Side-chain replacements in a nanobody modelled against a cytidylyltransferase

Target, 3-deoxy-manno-octulosonate cytidylyltransferase from Synergistales (possibly one domain): MKTLIVIPARYASTRLPGKPLLRIAGVPLVVRVLRQAMRCTSVTDVLVAADDERIADVVRAEGGQVMLTPPDLPSGGDRVAFAAREYGPADIIFNIQVDDPLVGPDIVDPLTELLAPAECSLIP

Starting nanobody: QVQLQESGGGLVQAGGSLRLSCAASGITIRNAVLAWYRQTPGKQRERIAIIFIDGEASYVDSVKGRFTISRDDAKNTMYLQMNSLIPEDTAVYYCNLRGAGDHPGELFWGRGTQVTVSS

The predicted pose of the binder on its target:
């Protein structure tokens, strides 16, 4: 079973431009979310879907995988769908937003176990 | 060429301690995410500890409080201190490096070192 976490990360925002690079206790927000995702032991891969090279550079510096996606995609969900299509087939896709830094192994790993005996399903 | 070499495995009595080392060559660990995995025969390899570039670490529940992952970037070496060992810890232990920079997310593996905990 292939399980993929996709973290959509958009630089442009009307409320908080550069939000994924905003530091919480000295660590960029996208890095905090990436690390929580990488703590998940049931997940095949973790991918940041970014629209800006500044986000991509930070992710690469942390040992994460990043895909540059078109900056004009209308939503985080569309960015996840684009990245998942380009990544390749996966049985489960978790969409973890940059503003959800507490979503990690204590949520993701139990859900993956519950889904493992069943067929593939997508989680938006 | 990237190579990871584990050492420090062996036979130990229950309650004992071992320290595993993983020396890297062909890549610097300074910009890498590092992990220890273990595998028992007939089972999938499981990640038991991970350490990030800034030294933040996370553990699975079965080893939390007993095992400590650490990194020495100057020696290009990662460690796993294993205390209060129990027979269930018997496994082949693998070090794992997730590259950064030009190789983001690329995985490298050691050959493994056997740890056997006898009662």
């Amino acid at each position: 079973m292939k399980t993929l976490i996709v973290i959509p990360a958009r630089y442009a925002s009307t409320r908080l431009p550069g939000k994924p690079l905003l530091r919480i206790a000295g660590v960029p927000l996208v890095v905090r979310v990436l690390r929580q995702a990488m703590r998940c032991t049931s997940v095949t891969d973790v991918l940041v879907a970014a629209d800006d090279e500044r986000i991509a550079d930070v992710v690469r510096a942390e040992g994460g995988q990043v895909m540059l996606t078109p900056p004009d995609l209308p939503s985080g969900g569309d960015r996840v769908a684009f990245a998942a299509r380009e990544y390749g087939p996966a049985d489960i896709i978790f969409n973890i937003q940059v503003d959800d830094p507490l979503v990690g192994p204590d949520i993701v790993d139990p859900l993956t176990e519950l889904l493992a005996p069943a067929e593939c399903s997508l989680i938006p | 060429q990237v190579q990871l070499q584990e050492s420090g495995g062996g036979l130990v009595q229950a309650g004992g301690s071992l320290r595993l080392s993983c020396a890297a060559s062909g890549i610097t660990i300074r910009n890498a995410v590092l992990a220890w995995y273990r595998q028992t025969p007939g089972k999938q390899r499981e990640r038991i500890a991970i350490i990030f570039i800034d030294g933040e670490a996370s553990y699975v529940d079965s080893v939390k409080g007993r095992f400590t992952i650490s990194r020495d970037d100057a020696k290009n070496t990662m460690y796993l201190q294993m205390n209060s060992l129990i027979p269930e810890d018997t496994a082949v232990y693998y070090c794992n490096l997730r590259g950064a920079g030009d190789h983001p997310g690329e995985l490298f593996w050691g050959r493994g070192t056997q740890v056997t905990v006898s009662s």

The site comprised two helical stretches of the target, Arg35 to Arg39 and Arg60 to Glu62, and the residues following each. Initially, the nanobody's CDR2 lay mainly against the first and its CDR3 near the second. All structures and effects on binding were computed, not measured. Numbering runs sequentially along each chain, and residues belong to the nanobody unless assigned to the target. Each mutant was compared with the template, the best design up to that point.

1. Aspartate in place of Asn31 (CDR1), with tyrosine in place of Ala57 (CDR2), was expected to hurt binding. Asn31 had only grazed target Ala61 and Ala57 had no steady contact, so the old contacts did not explain why the mutant could not be placed confidently.

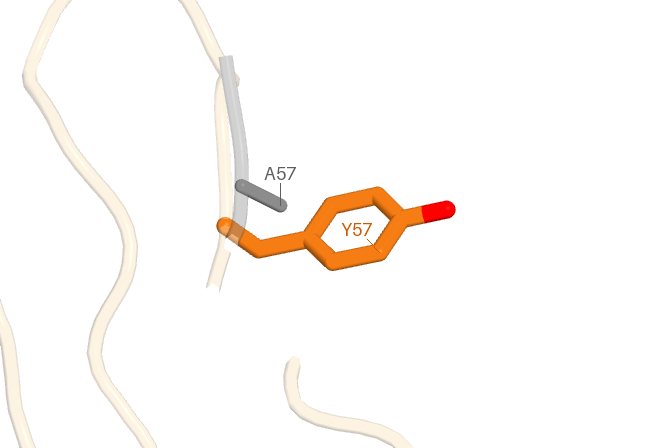
Tyrosine in place of Ala57, with old side chains gray, new ones orange and target residues blue, though none is close enough to appear here. Throughout, dashed lines are the polar contacts of just the one model drawn; only those that persist from model to model count as bonds in the text.

2. Tryptophan in place of both Phe52 and Asp54, and tyrosine in place of Glu56, were predicted to be damaging. Phe52 had rested on target Arg35, Met38 and Arg39, and both acidic residues had formed salt bridges with target Arg35. The pose became uncertain, plausibly because bulky neutral rings crowded CDR2 and could not balance the arginine's charge.

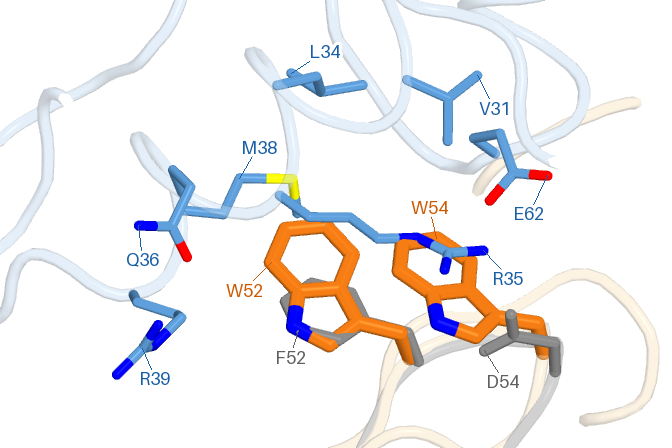
Tryptophan in place of Phe52 and Asp54, overlaid on the template's pose near target Arg35, Met38 and Arg39.

3. With glutamate in place of Ser58, threonine in place of Arg98 and glycine in place of Ala100, the mutant was expected to be a weaker binder. Ser58 had lain against target Arg39, while in CDR3 Arg98 met target Gly63 and Ala100 brushed the surface nearby. No reliable pose emerged; threonine may have lacked arginine's reach.

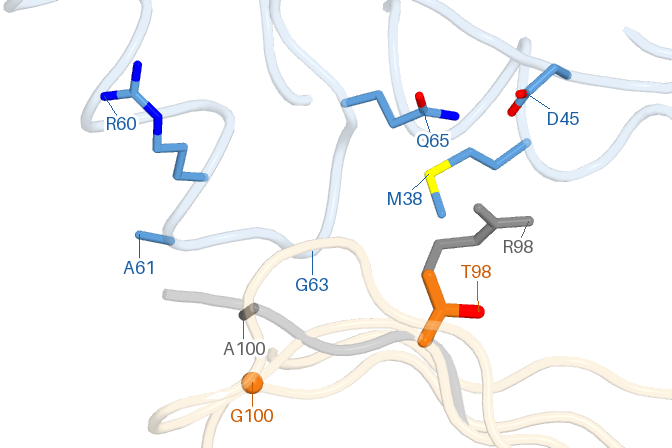
Threonine in place of Arg98 and glycine in place of Ala100, overlaid on the template's pose near target Arg60, Ala61 and Gly63.

4. Leucine in place of Phe52, tyrosine in place of Gly101 and alanine in place of Pro104 were expected to enhance affinity. Leu52 and Ala104 kept their predecessors' contacts, while Tyr101 packed against target Ala61, where glycine had made no steady contact. Asp54 gained packing on target Arg35, and Ser58 a hydrogen bond to the backbone of target Arg39. Arg47 lost its bond to that backbone, and Glu56 its salt bridge. The added nonpolar contact may have helped offset these losses. This mutant became the template.

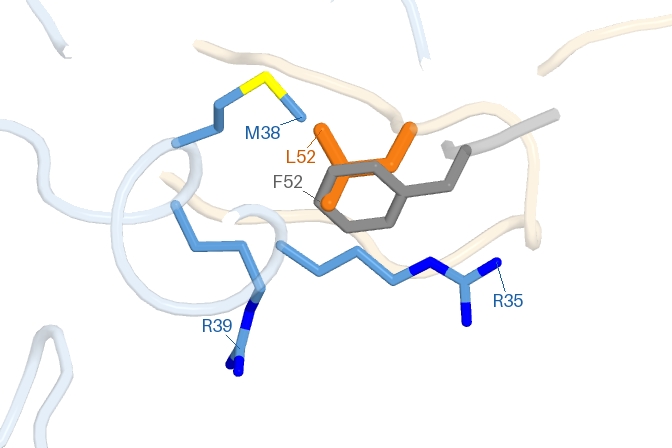
Leucine in place of Phe52, beside target Arg35, Met38 and Arg39.

5. Tyrosine in place of Ala57, alanine in place of Ser58 and glycine in place of Ala100 were predicted to be advantageous. Tyr57 hydrogen-bonded to target Arg39 through its backbone, and Ala58 still packed there without serine's hydrogen bond. Glu56 gained contact with target Arg39 and Arg98 with target Gly64, while Gly100 and Ala104 loosened from target Ala61 and Arg60, respectively. The loops may have settled into a better overall fit. All three replacements were carried forward.

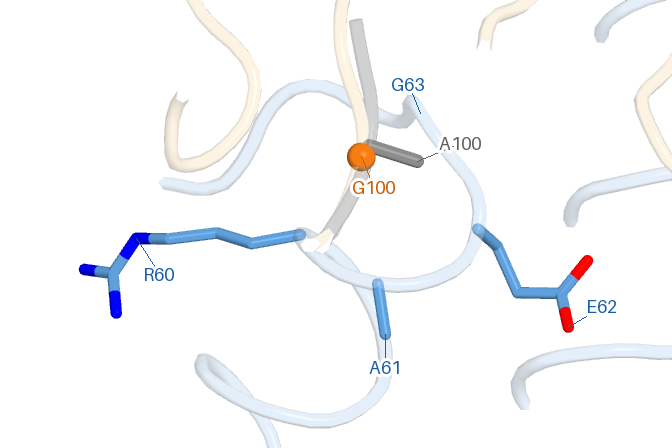
Glycine in place of Ala100, near target Arg60 through Gly63.

6. Glutamine in place of Val33 (CDR1), asparagine in place of Asp54 and tyrosine in place of Arg98 were expected to reduce affinity sharply. Val33 had fitted against target Met38 and Gly63, and Arg98 along target Gly63 to Gln65. The mutant had no dependable pose. Putting a polar group against methionine and removing the charge paired with target Arg35 were both plausible costs.

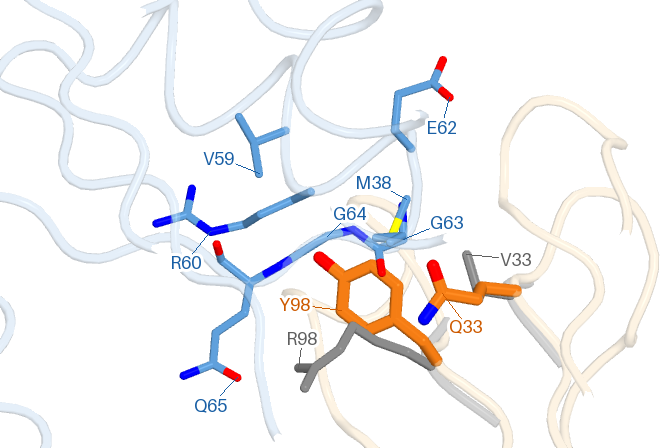
Tyrosine in place of Arg98 and glutamine in place of Val33, overlaid on the template's pose near target Met38, Gly63 and Gln65.

7. Asparagine in place of Ile53, aspartate in place of Gly99 and glutamate in place of Ala104 were predicted to be highly damaging. Isoleucine's packing against target Glu62 dwindled to a light touch. Neither new acid formed a salt bridge with nearby target Arg60, so packing appeared to have been lost without compensation.

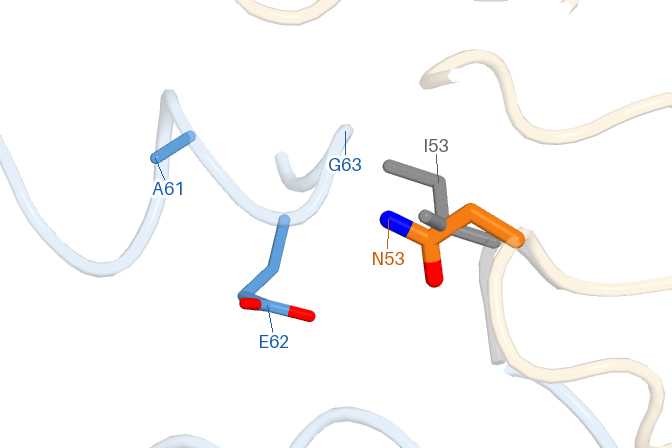
Asparagine in place of Ile53, beside target Ala61, Glu62 and Gly63.

8. A mutant with glycine in place of Val33, arginine in place of Ile53 and methionine in place of Tyr59 was expected to be a far weaker binder. Its placement was uncertain, although arginine could in principle pair with target Glu62. Glycine removed the side chain covering target Met38, probably a greater loss than Tyr59's faint contact with target Thr41.

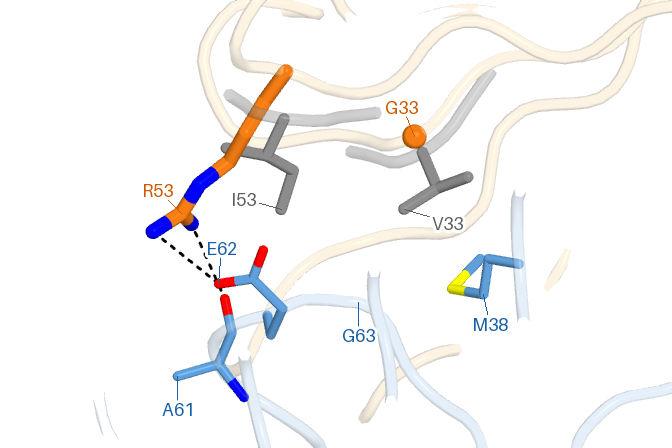
Arginine in place of Ile53 and glycine in place of Val33, near target Met38, Glu62 and Gly63.

9. Threonine in place of Asp54 and lysine in place of Tyr57 were expected to hurt considerably. Thr54 still touched target Arg35 but could not form the salt bridge. Lys57 lost the backbone hydrogen bond to target Arg39, and Glu56 its packing there. Trading a negative charge for a positive one probably suited this arginine-rich helix poorly.

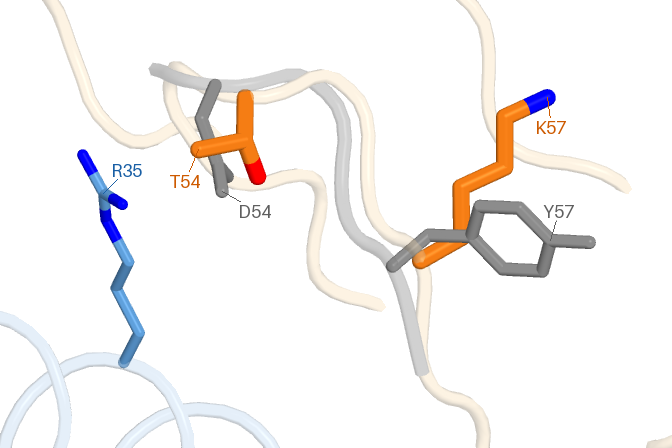
Threonine in place of Asp54 and lysine in place of Tyr57, with target Arg35.

10. For methionine in place of Arg98, asparagine in place of Gly100 and leucine in place of Ala104, the prediction was severe damage. No convincing pose was found. Of the original residues, only Arg98 had packed firmly, along target Gly63 to Gln65; methionine offered a long chain but no polar tip.

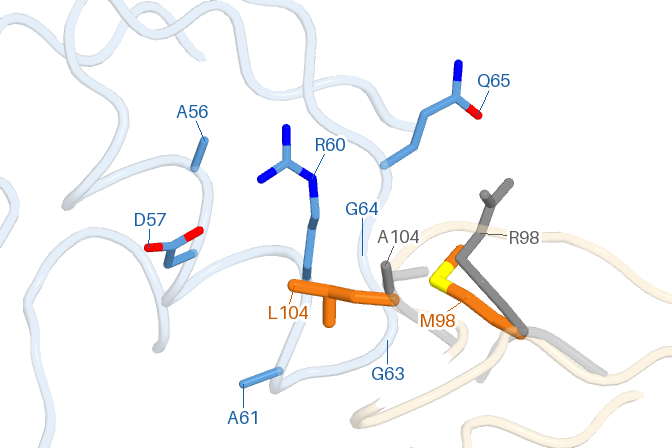
Methionine in place of Arg98 and leucine in place of Ala104, overlaid on the template's pose near target Arg60, Gly63 and Gln65.

11. Glycine in place of Tyr57 and phenylalanine in place of Tyr59 were expected to reduce affinity greatly. Phe59 grazed target Thr41 as before, but position 57 lost its backbone bond to target Arg39 and Glu56 its packing, despite Tyr101 newly reaching target Asp57. Glycine's flexibility may have unsettled CDR2.

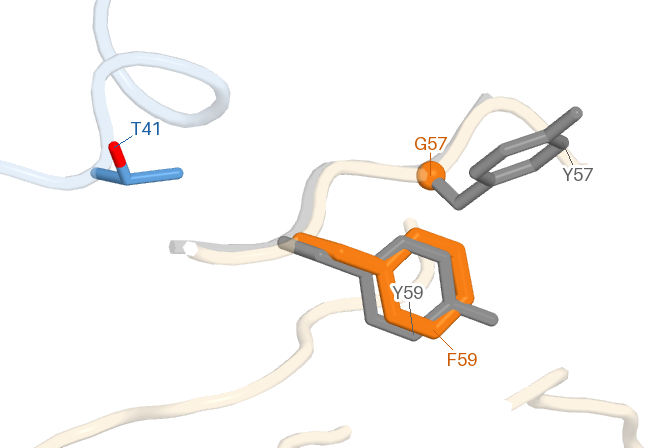
Glycine in place of Tyr57 and phenylalanine in place of Tyr59, with target Thr41.

12. Glutamine in place of Tyr59 and tryptophan in place of Ala104 gave what was expected to be a much weaker binder. Trp104 gained packing on target Arg60, and Gln59 still brushed target Thr41. Glu56 lost contact with target Arg39, but the contacts hardly explained so large a decline.

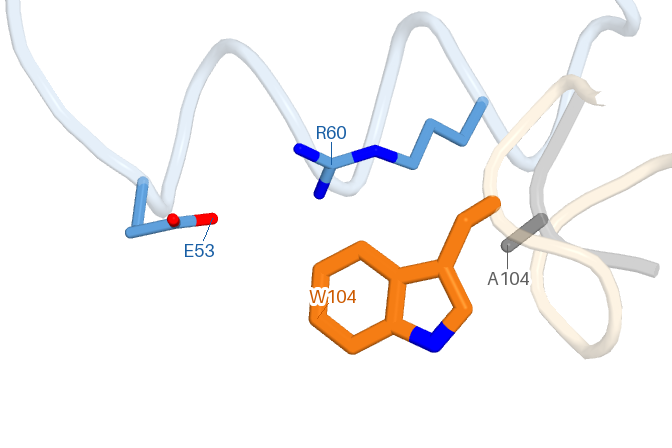
Tryptophan in place of Ala104, near target Glu53 and Arg60.

13. Glutamine in place of Ile53, threonine in place of Tyr57 and asparagine in place of Arg98 were predicted to be very damaging. The originals had engaged target Glu62, Arg39 and Gly63 to Gln65, respectively. The mutant's position was unresolved, perhaps because both halves of the interface were disturbed.

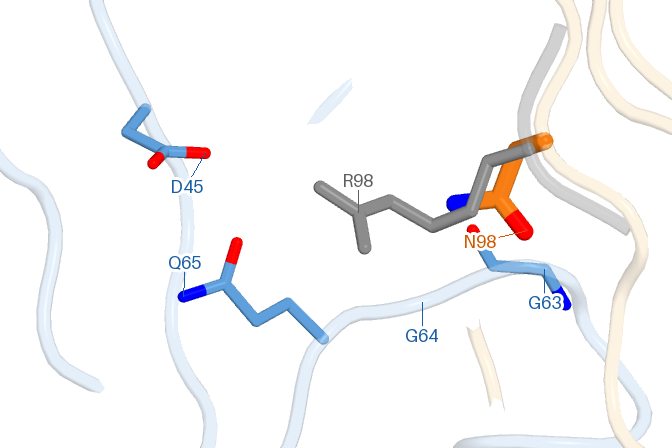
Asparagine in place of Arg98, overlaid on the template's pose near target Asp45 and Gly63 through Gln65.

14. Valine in place of Ile53, proline in place of Ala58 and methionine in place of Tyr59 were expected to hurt substantially. No trustworthy complex was obtained. Valine offered less reach toward target Glu62, and proline may have distorted the backbone running past target Arg39.

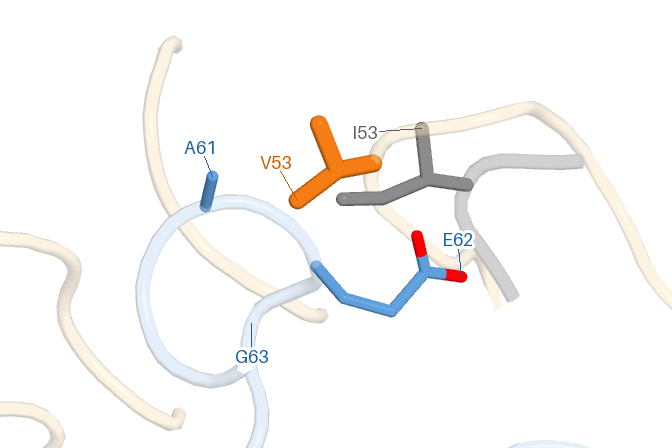
Valine in place of Ile53, beside target Ala61, Glu62 and Gly63.

15. With phenylalanine in place of Leu52 and glutamine in place of Arg98, affinity was expected to fall steeply. The mutant lacked a confident pose. Phenylalanine had contacted the same target residues as leucine in the starting design, so suspicion fell more on losing the long, charged side chain along target Gly63 to Gln65.

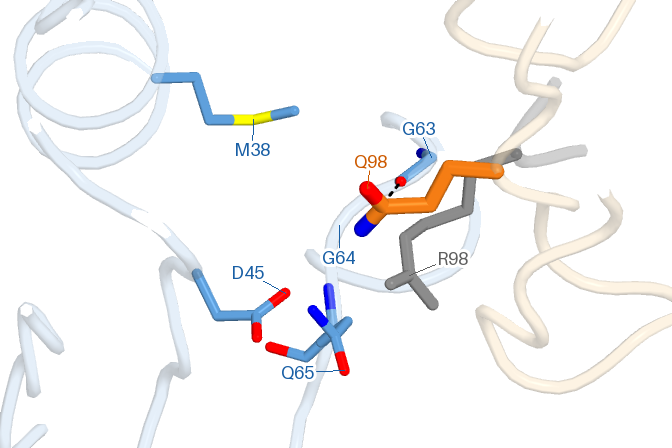
Glutamine in place of Arg98, near target Met38, Asp45 and Gly63 through Gln65.

16. Isoleucine in place of Leu52 and tryptophan in place of Tyr57 were predicted to be strongly damaging. Both preserved chemical character, yet the pose became unreliable. Isoleucine's branch near the backbone may have fitted poorly among target Arg35, Met38 and Arg39, or the larger ring may have displaced the backbone bond at position 57.

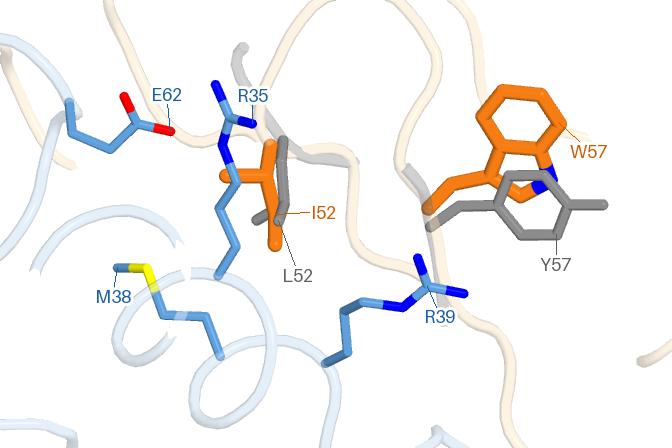
Isoleucine in place of Leu52 and tryptophan in place of Tyr57, near target Arg35, Met38 and Arg39.

17. Phenylalanine in place of Leu52, aspartate in place of Glu56 and asparagine in place of Arg98 were expected to hurt badly. Glu56 had hydrogen-bonded to target Gln36 and packed on target Arg39, which the shorter aspartate might not span. As with every earlier loss of Arg98, the mutant could not be positioned confidently.

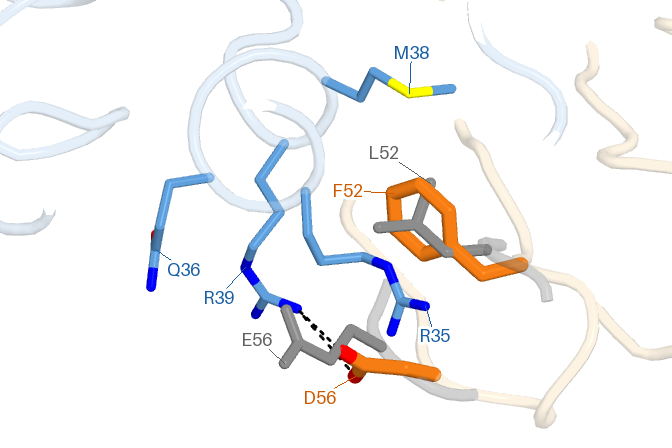
Phenylalanine in place of Leu52 and aspartate in place of Glu56, beside target Arg35, Gln36, Met38 and Arg39.

18. Valine in place of Ile29 (CDR1) and proline in place of Ala104 were expected to help. Neither residue at position 29 contacted the target steadily, whereas the restored proline packed against target Arg60, which alanine had only skimmed. Tryptophan had also reached that arginine, so any benefit from proline may have involved its compact, rigid shape. Both replacements were kept.

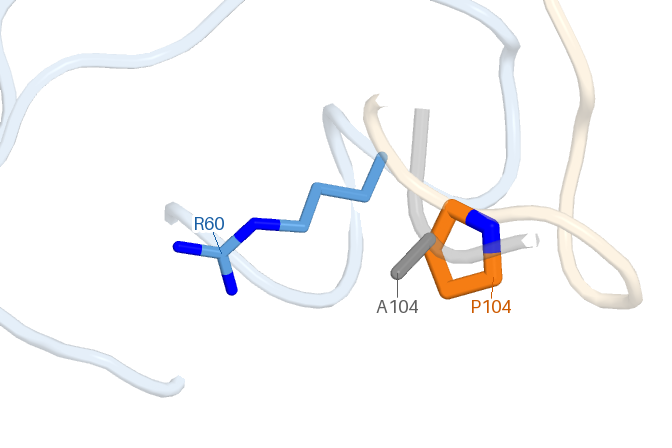
Proline in place of Ala104, beside target Arg60.

Mutant 18 was the best design, confidently modelled and expected to be a far stronger binder than the start. It carried Val29, Leu52, Tyr57, Ala58, Gly100 and Tyr101.

Final nanobody: QVQLQESGGGLVQAGGSLRLSCAASGITVRNAVLAWYRQTPGKQRERIAIILIDGEYAYVDSVKGRFTISRDDAKNTMYLQMNSLIPEDTAVYYCNLRGGYDHPGELFWGRGTQVTVSS

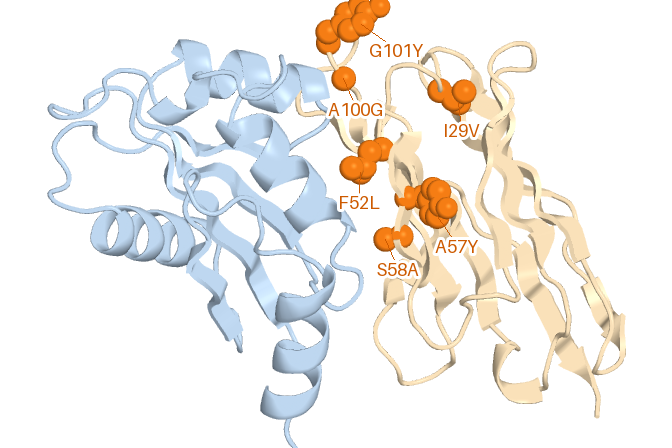
The final complex, target pale blue and nanobody pale orange, with side chains differing from the start as orange spheres.

Because replacements always came in groups, individual preferences remained inferences. On the first helix, the predictions favored nonpolar Val33, Ile50 and Leu52 around target Met38, acidic Asp54 against target Arg35, and Glu56 reaching target Gln36 and Arg39. Tyr57 and a small Ala58 lay along target Arg39, supported by framework Arg47, bonded to the backbone of target Met38 and Cys40, and Val60 on target Thr41. On the second, they favored Ile53 against target Glu62, a long Arg98 over target Gly63 and Gly64, aromatic Tyr101 on target Ala61 and compact Pro104 on target Arg60. They argued against neutralizing Asp54, replacing Val33, Ile53, Tyr59 or Arg98, exchanging Tyr57 even for another aromatic residue, and putting large or acidic side chains at position 104.